# Mutating a minibinder against holo-[acyl-carrier-protein] synthase

The target is holo-[acyl-carrier-protein] synthase from Treponema pallidum subsp. pallidum.

Target sequence: MIIGVGIDIVEIERFVSWTHNVRLLRRFFHQEEIVDFFKNHMRAQFLATRFAAKEAFGKALGTGLRNMELRNIRVCQNGWGKPRLEVYGAAQAMLAATGGTHIQVSLTHEREVASAIVIIEGEPL

Starting binder, our first template: VPELDASPEDKRRLRRMARANLGMPPDPNDDVLVLSPAQRRRLRAINRELVEYTGISVPAFLLQ

Predicted starting complex, target first:
């Protein structure tokens, strides 16, 4: 059963200066996302799509990202390129409170924008 | 501790990142990074925190 759906769009230019700022990276991204960012040649669109996914997750919950650390919402991408979301801490607690058990995510970027859609699946409590 | 496998362009991006985090002005010559002893110590401190958080070290060329 679909519990919620969220979509977010951000301008990639917003993240250009973030690619050089270790403090912002640690604040807003999971450690494994930072590893993947370096492996993705430190590209701004990489950060933009992950940030859009975190915002889309907040929209899918219906609460936004209040009382959550964005670094606890992790985009995982395997060698086949299919993204997944993993959530920890307060983000995990909020997911559980909705009855959510599975998270679907899709990421894209085109020219100057990045976008993400998140679908939360489970059984409403 | 694994290091990132960095192309020449990745090395230029990493030098730009190092300059920015050290409060240095941008330098159009991204093929060279010359640090004072104090700047090198600060970069090593930043790298230690990055390693602690991610488990990955920046390449050794940044620490020279």

All structures and outcomes here are computed predictions, with no experiment behind them.

## Pro2Glu + Tyr53Glu

Problem: What happens with glutamates in the binder's opening loop and helix 2?

Solution: Pro2Glu + Tyr53Glu ranks far worse and has no reliable placement. Binder Pro2 has no lasting contact, but Tyr53 lies against target Arg26, His30, Gln31 and Ile34 and hydrogen-bonds to the backbone of Phe29 and Gln31. A charged side chain probably suits that patch poorly, although neither mutation is tested alone.

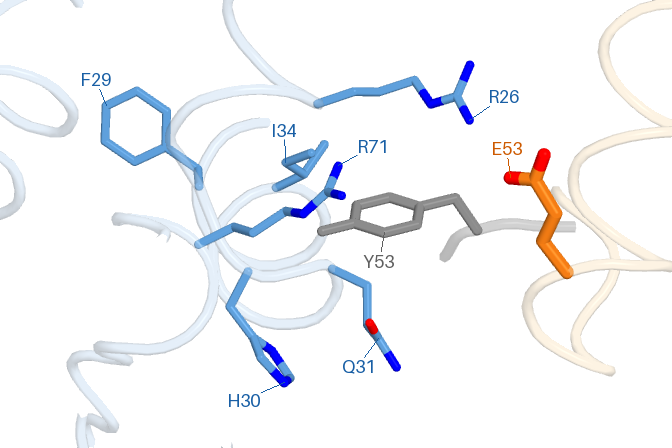
Tyr53Glu (old side chain gray, new orange) is overlaid on the earlier pose beside target Arg26, Gln31 and Ile34 (blue). Only one of the repeated predictions is pictured each time, with dashes for its possible hydrogen bonds; the text counts only contacts that most of the models share.

## Asn29Asp + Tyr53Glu

Problem: Suppose Glu53 comes with an aspartate in the loop between the binder's helices?

Solution: Asn29Asp + Tyr53Glu is predicted to be strongly deleterious, again without a dependable pose. Binder Asn29 has no steady hold on the target, so suspicion falls on the shared Tyr53Glu.

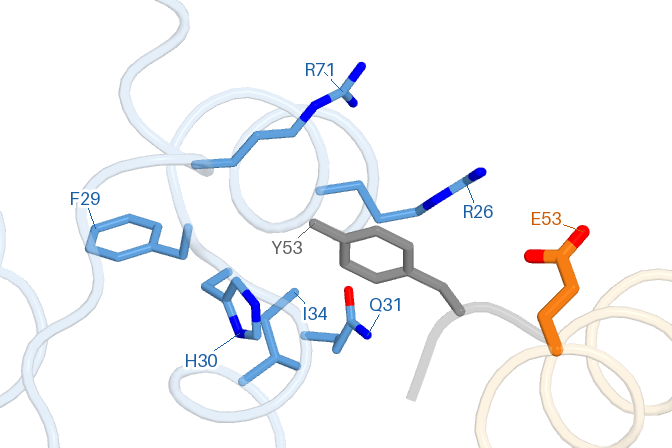
Tyr53Glu is superimposed on the earlier pose near target Arg26, Phe29 and Gln31.

## Asn21Gln + Tyr53Glu

Problem: And if its partner is a longer amide in helix 1?

Solution: Asn21Gln + Tyr53Glu ranks much worse. Binder Asn21 hydrogen-bonds to the backbone of target His20 and Val22, but the mutant's placement is too uncertain to show what glutamine does.

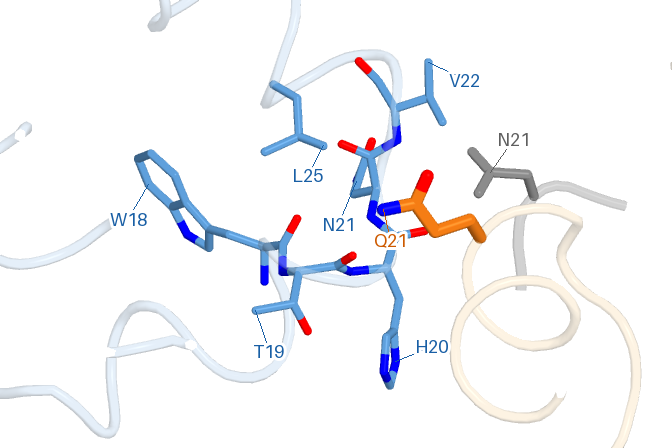
Asn21Gln is laid onto the earlier pose beside target His20, Asn21 and Val22.

## Arg16His + Tyr53Ser

Problem: How does a small, uncharged serine at 53 fare, with histidine in helix 1?

Solution: The predicted effect of Arg16His + Tyr53Ser is strongly negative, and no trustworthy pose emerges. Serine presumably cannot cover the tyrosine's patch, though replacing binder Arg16, which rests on target His20, may contribute.

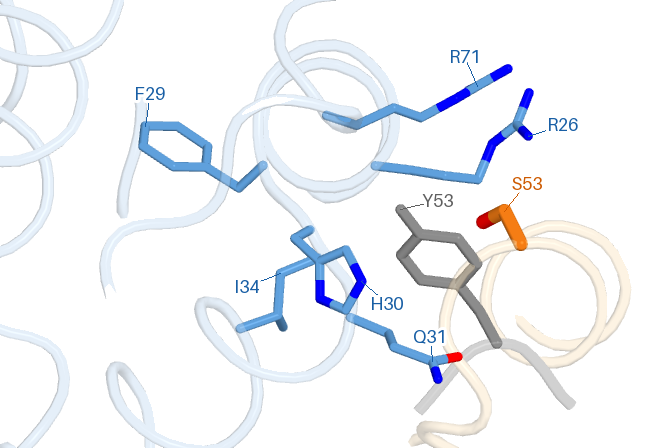
Tyr53Ser is shown with target Arg26, Gln31 and Ile34.

## Asn21Gln + Ser57Asp

Problem: What if Gln21 is paired with aspartate in the binder's closing loop?

Solution: Asn21Gln + Ser57Asp ranks better and becomes the template. Binder Gln21 keeps the backbone hydrogen bond to target His20 and leans on that residue, while leaving Val22. Binder Asp10, Ala20 and Leu50 gain contact with target Met42, His20 and Val22, respectively, and binder Met17 loses Val22. Position 57 forms no steady contact either way, so the glutamine is the likelier, though unproven, cause.

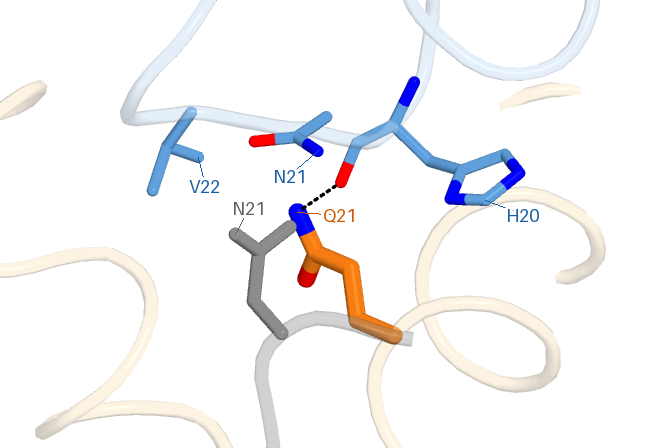
Asn21Gln appears beside target His20, Asn21 and Val22.

## Tyr53Glu + Phe61Glu

Problem: How does this template take glutamates in helix 2 and the closing loop?

Solution: Tyr53Glu + Phe61Glu is expected to be a much weaker binder, with no credible pose. Binder Phe61 has no regular target contact, which again points toward the loss of Tyr53's packing.

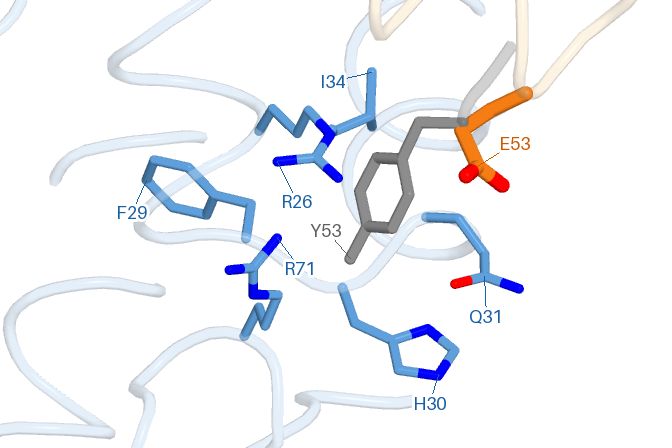
Tyr53Glu is overlaid on the earlier pose near target Arg26, His30 and Ile34.

## Pro2Glu + Asn29Asp

Problem: What do the acidic loop mutations at 2 and 29 do together?

Solution: Pro2Glu + Asn29Asp ranks far worse and cannot be placed reliably. Neither original residue steadily touches the target, so contacts do not explain this. It also warns against blaming the first mutant solely on Glu53.

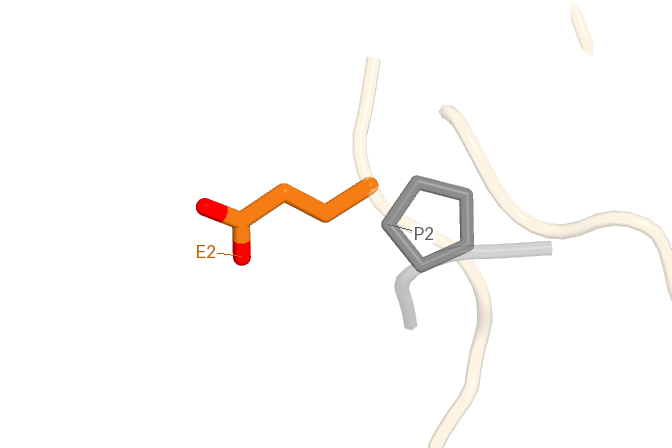
Pro2Glu is laid onto the earlier pose, with no target residue near enough to draw.

## Glu3Arg + Leu4Pro

Problem: What follows from a charge reversal and a proline in the opening loop?

Solution: Glu3Arg + Leu4Pro is predicted to be highly deleterious. In the template, binder Glu3 touches target Val35 and binder Leu4 meets target Phe38. The mutant lacks a convincing pose, perhaps because the altered loop no longer covers these hydrophobic residues.

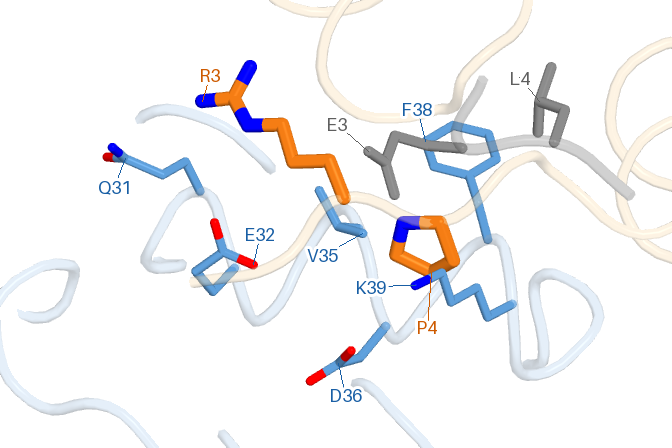
Glu3Arg + Leu4Pro is superimposed on the earlier pose by target Val35, Phe38 and Lys39.

## Arg48Glu + Tyr53Glu

Problem: What about two new glutamates within helix 2?

Solution: Arg48Glu + Tyr53Glu ranks worse. Binder Glu53 forms salt bridges with target Arg26 and Arg71, which apparently do not repay the tyrosine's lost packing and hydrogen bonds. Position 48 has no stable contact before or after, and target Val35 passes from binder Ile56 to Thr54.

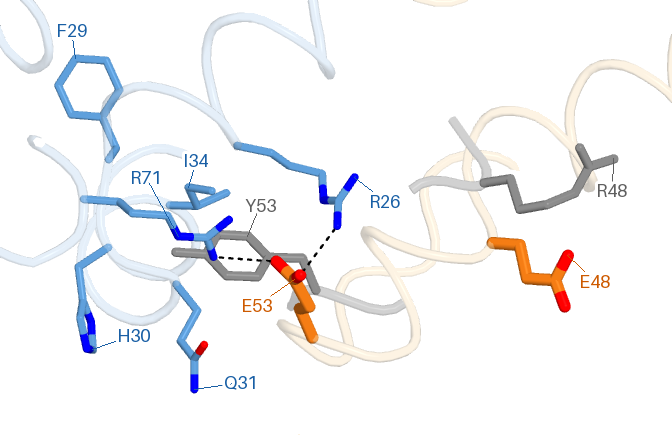
Arg48Glu + Tyr53Glu is shown with target Arg26, Gln31 and Arg71.

## Asn29Asp + Pro59Phe

Problem: How does Asp29 fare alongside phenylalanine in the closing loop?

Solution: The modelled interface improves with Asn29Asp + Pro59Phe, our new template. Neither position engages the target steadily, so the effect seems indirect. Binder Arg16 and Gln21 pick up target His20 and Val22, respectively, and binder Tyr53 gains a backbone hydrogen bond to target Gln31. Some packing on target Ile34, Phe38 and His41 is lost. Neither mutation can be credited alone.

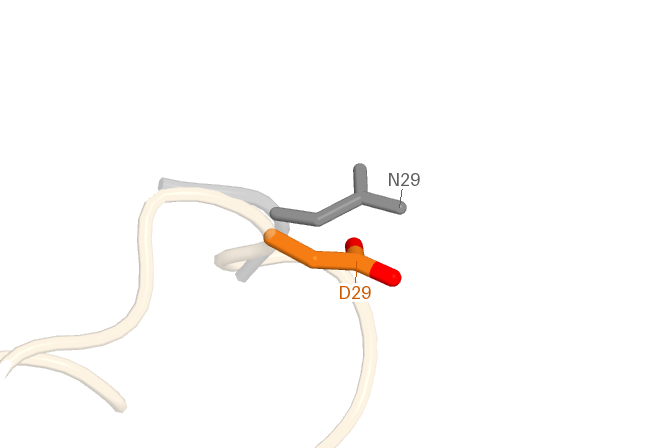
Asn29Asp is shown with the old binder laid onto the new pose and no target residue within drawing range.

## Ala20Phe + Val58Glu

Problem: Consider a ring in helix 1 and an acid in the closing loop: what results?

Solution: Ala20Phe + Val58Glu ranks far worse. Binder Phe20 retains target His20 and reaches target Asn21, while binder Ile56 loses target Lys39. Binder Glu58, like valine, sits against target Phe38. A charge on that hydrophobic ring may be costly, as may the bulk at 20.

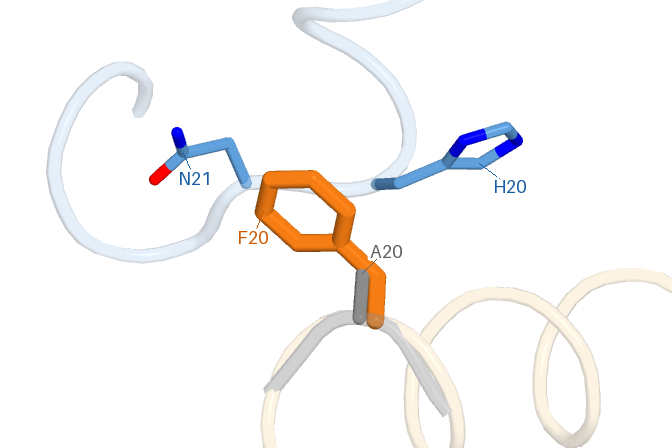
Ala20Phe appears next to target His20 and Asn21.

## Asp10His + Leu14Arg

Problem: What do histidine and arginine bring to helix 1?

Solution: Asp10His + Leu14Arg has a large negative predicted effect and no secure placement. Binder Asp10 hydrogen-bonds to target His41, and both original residues touch target Met42. Making this region more positive near target Arg43 plausibly causes repulsion.

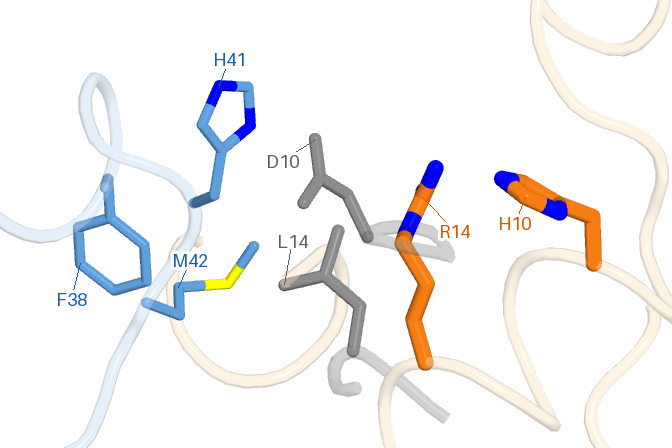
Asp10His + Leu14Arg is overlaid on the earlier pose near target Phe38, His41 and Met42.

## Tyr53Met + Ile56Val

Problem: What if 53 becomes methionine and the loop side chain at 56 shrinks?

Solution: Tyr53Met + Ile56Val is predicted to be neutral, so the template stays. Binder Met53 keeps only target Arg26, and binder Val56 lets go of target Val35 and Lys39. Binder Arg13 and Leu14 gain target His41 and Phe38, respectively, possibly compensating. A long, nonpolar side chain seems able to stand in for tyrosine.

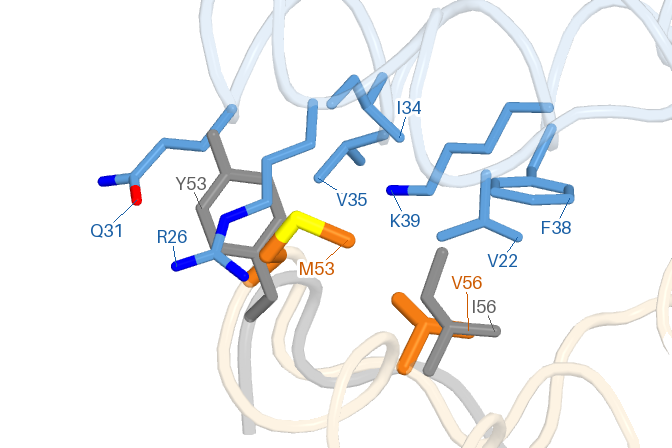
Tyr53Met + Ile56Val is drawn with target Arg26, Val35 and Lys39.

## Arg16Thr + Thr54Ile

Problem: How do threonine in helix 1 and isoleucine in helix 2 compare with the template?

Solution: Arg16Thr + Thr54Ile is expected to be a stronger binder and is carried forward. Binder Thr54 touches only target Val35, whereas isoleucine also reaches Gln31, Ile34 and Phe38. Binder Thr16 stays against target His20. Filling a largely hydrophobic patch is the likeliest explanation, though the two mutations are not separated.

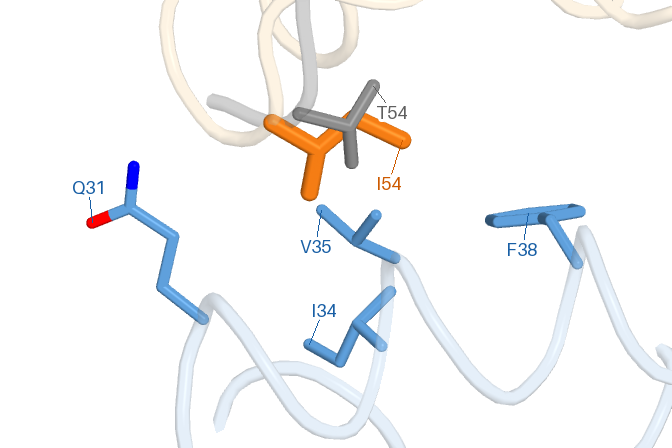
Thr54Ile is shown among target Gln31, Ile34, Val35 and Phe38.

## Gln21Leu + Tyr53Asp

Problem: What comes of leucine in helix 1 and a short acid in helix 2?

Solution: With Gln21Leu + Tyr53Asp, the modelled interface deteriorates sharply. Binder Leu21 preserves the contact with target Val22. Binder Asp53 forms a salt bridge with target Arg26 but abandons Gln31 and Ile34, and binder Leu50 loses target Phe38. Charge pairing again appears a poor substitute for packing.

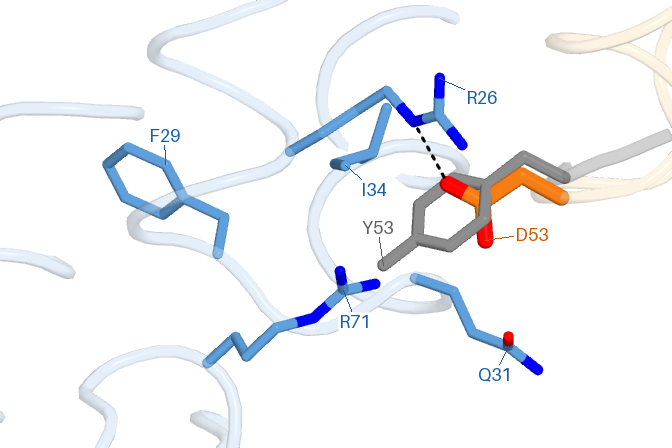
Tyr53Asp appears with target Arg26, Gln31, Ile34 and Arg71.

## Asp10Tyr + Ile56Asp

Problem: Suppose helix 1 trades an acid for tyrosine while the closing loop gains an acid?

Solution: Asp10Tyr + Ile56Asp ranks far worse, leaving the pose uncertain. It replaces binder Asp10, the partner of target His41 and Met42, and puts charge where binder Ile56 meets hydrophobic target Val35. Either could be responsible.

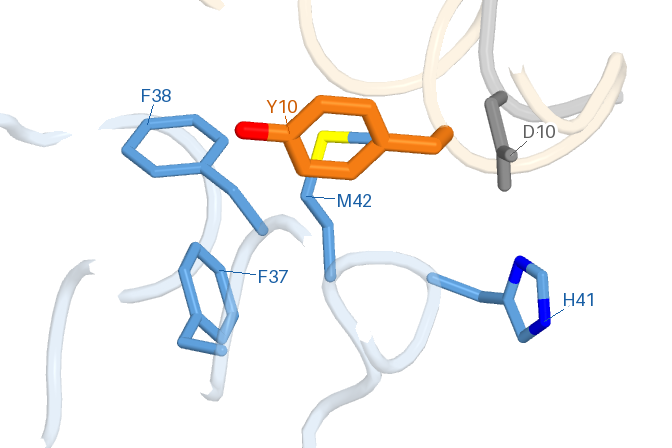
Asp10Tyr is laid onto the earlier pose beside target Phe38, His41 and Met42.

## Asp10Leu + Arg13Gly

Problem: What happens when two charges in helix 1 give way to leucine and glycine?

Solution: Asp10Leu + Arg13Gly ranks about the same and is not adopted. The original residues' hydrogen bonds to target His41 vanish. Binder Leu10 still rests on target Met42, while the glycine merely grazes target His20 and Met42. Relief of repulsion between binder Arg13 and target Arg43 may offset the losses.

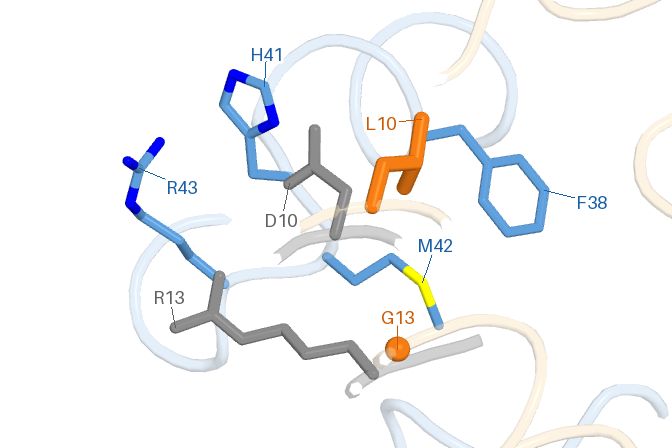
Asp10Leu + Arg13Gly is shown near target His41, Met42 and Arg43.

## What this target wants

The best design carries Arg16Thr + Asn21Gln + Asn29Asp + Thr54Ile + Ser57Asp + Pro59Phe. It ranks far better than the start and has a confidently predicted interface.

Final sequence: VPELDASPEDKRRLRTMARAQLGMPPDPDDDVLVLSPAQRRRLRAINRELVEYIGIDVFAFLLQ

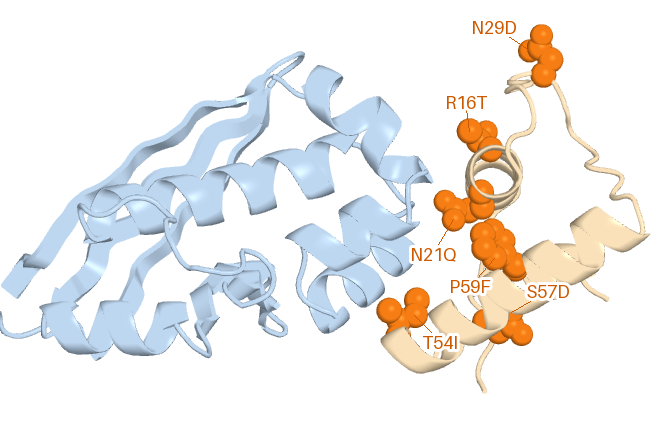
The whole final complex shows the target pale blue, the binder pale orange and the side chains changed from the start as orange spheres.

The predictions favor hydrophobic cover for target Ile34, Val35 and Phe38, supplied by binder Ile54 together with Leu4, Leu14, Met17, Leu50, Ile56 and Val58. At binder position 53 they favor a large, uncharged side chain against target Arg26: tyrosine, with methionine tolerated. In helix 1, Thr16 and Gln21 suit target His20 and Val22. Position 10 accepts aspartate against target Met42, or leucine when paired with binder Gly13, so the hydrogen bonds to target His41 look dispensable.

With the caution that every mutation comes paired, the predictions argue against acids or serine at binder position 53, charges at 14, 56 and 58, and rings at 10 and 20. They also favor leaving the binder's opening loop, Pro2 to Leu4, unchanged.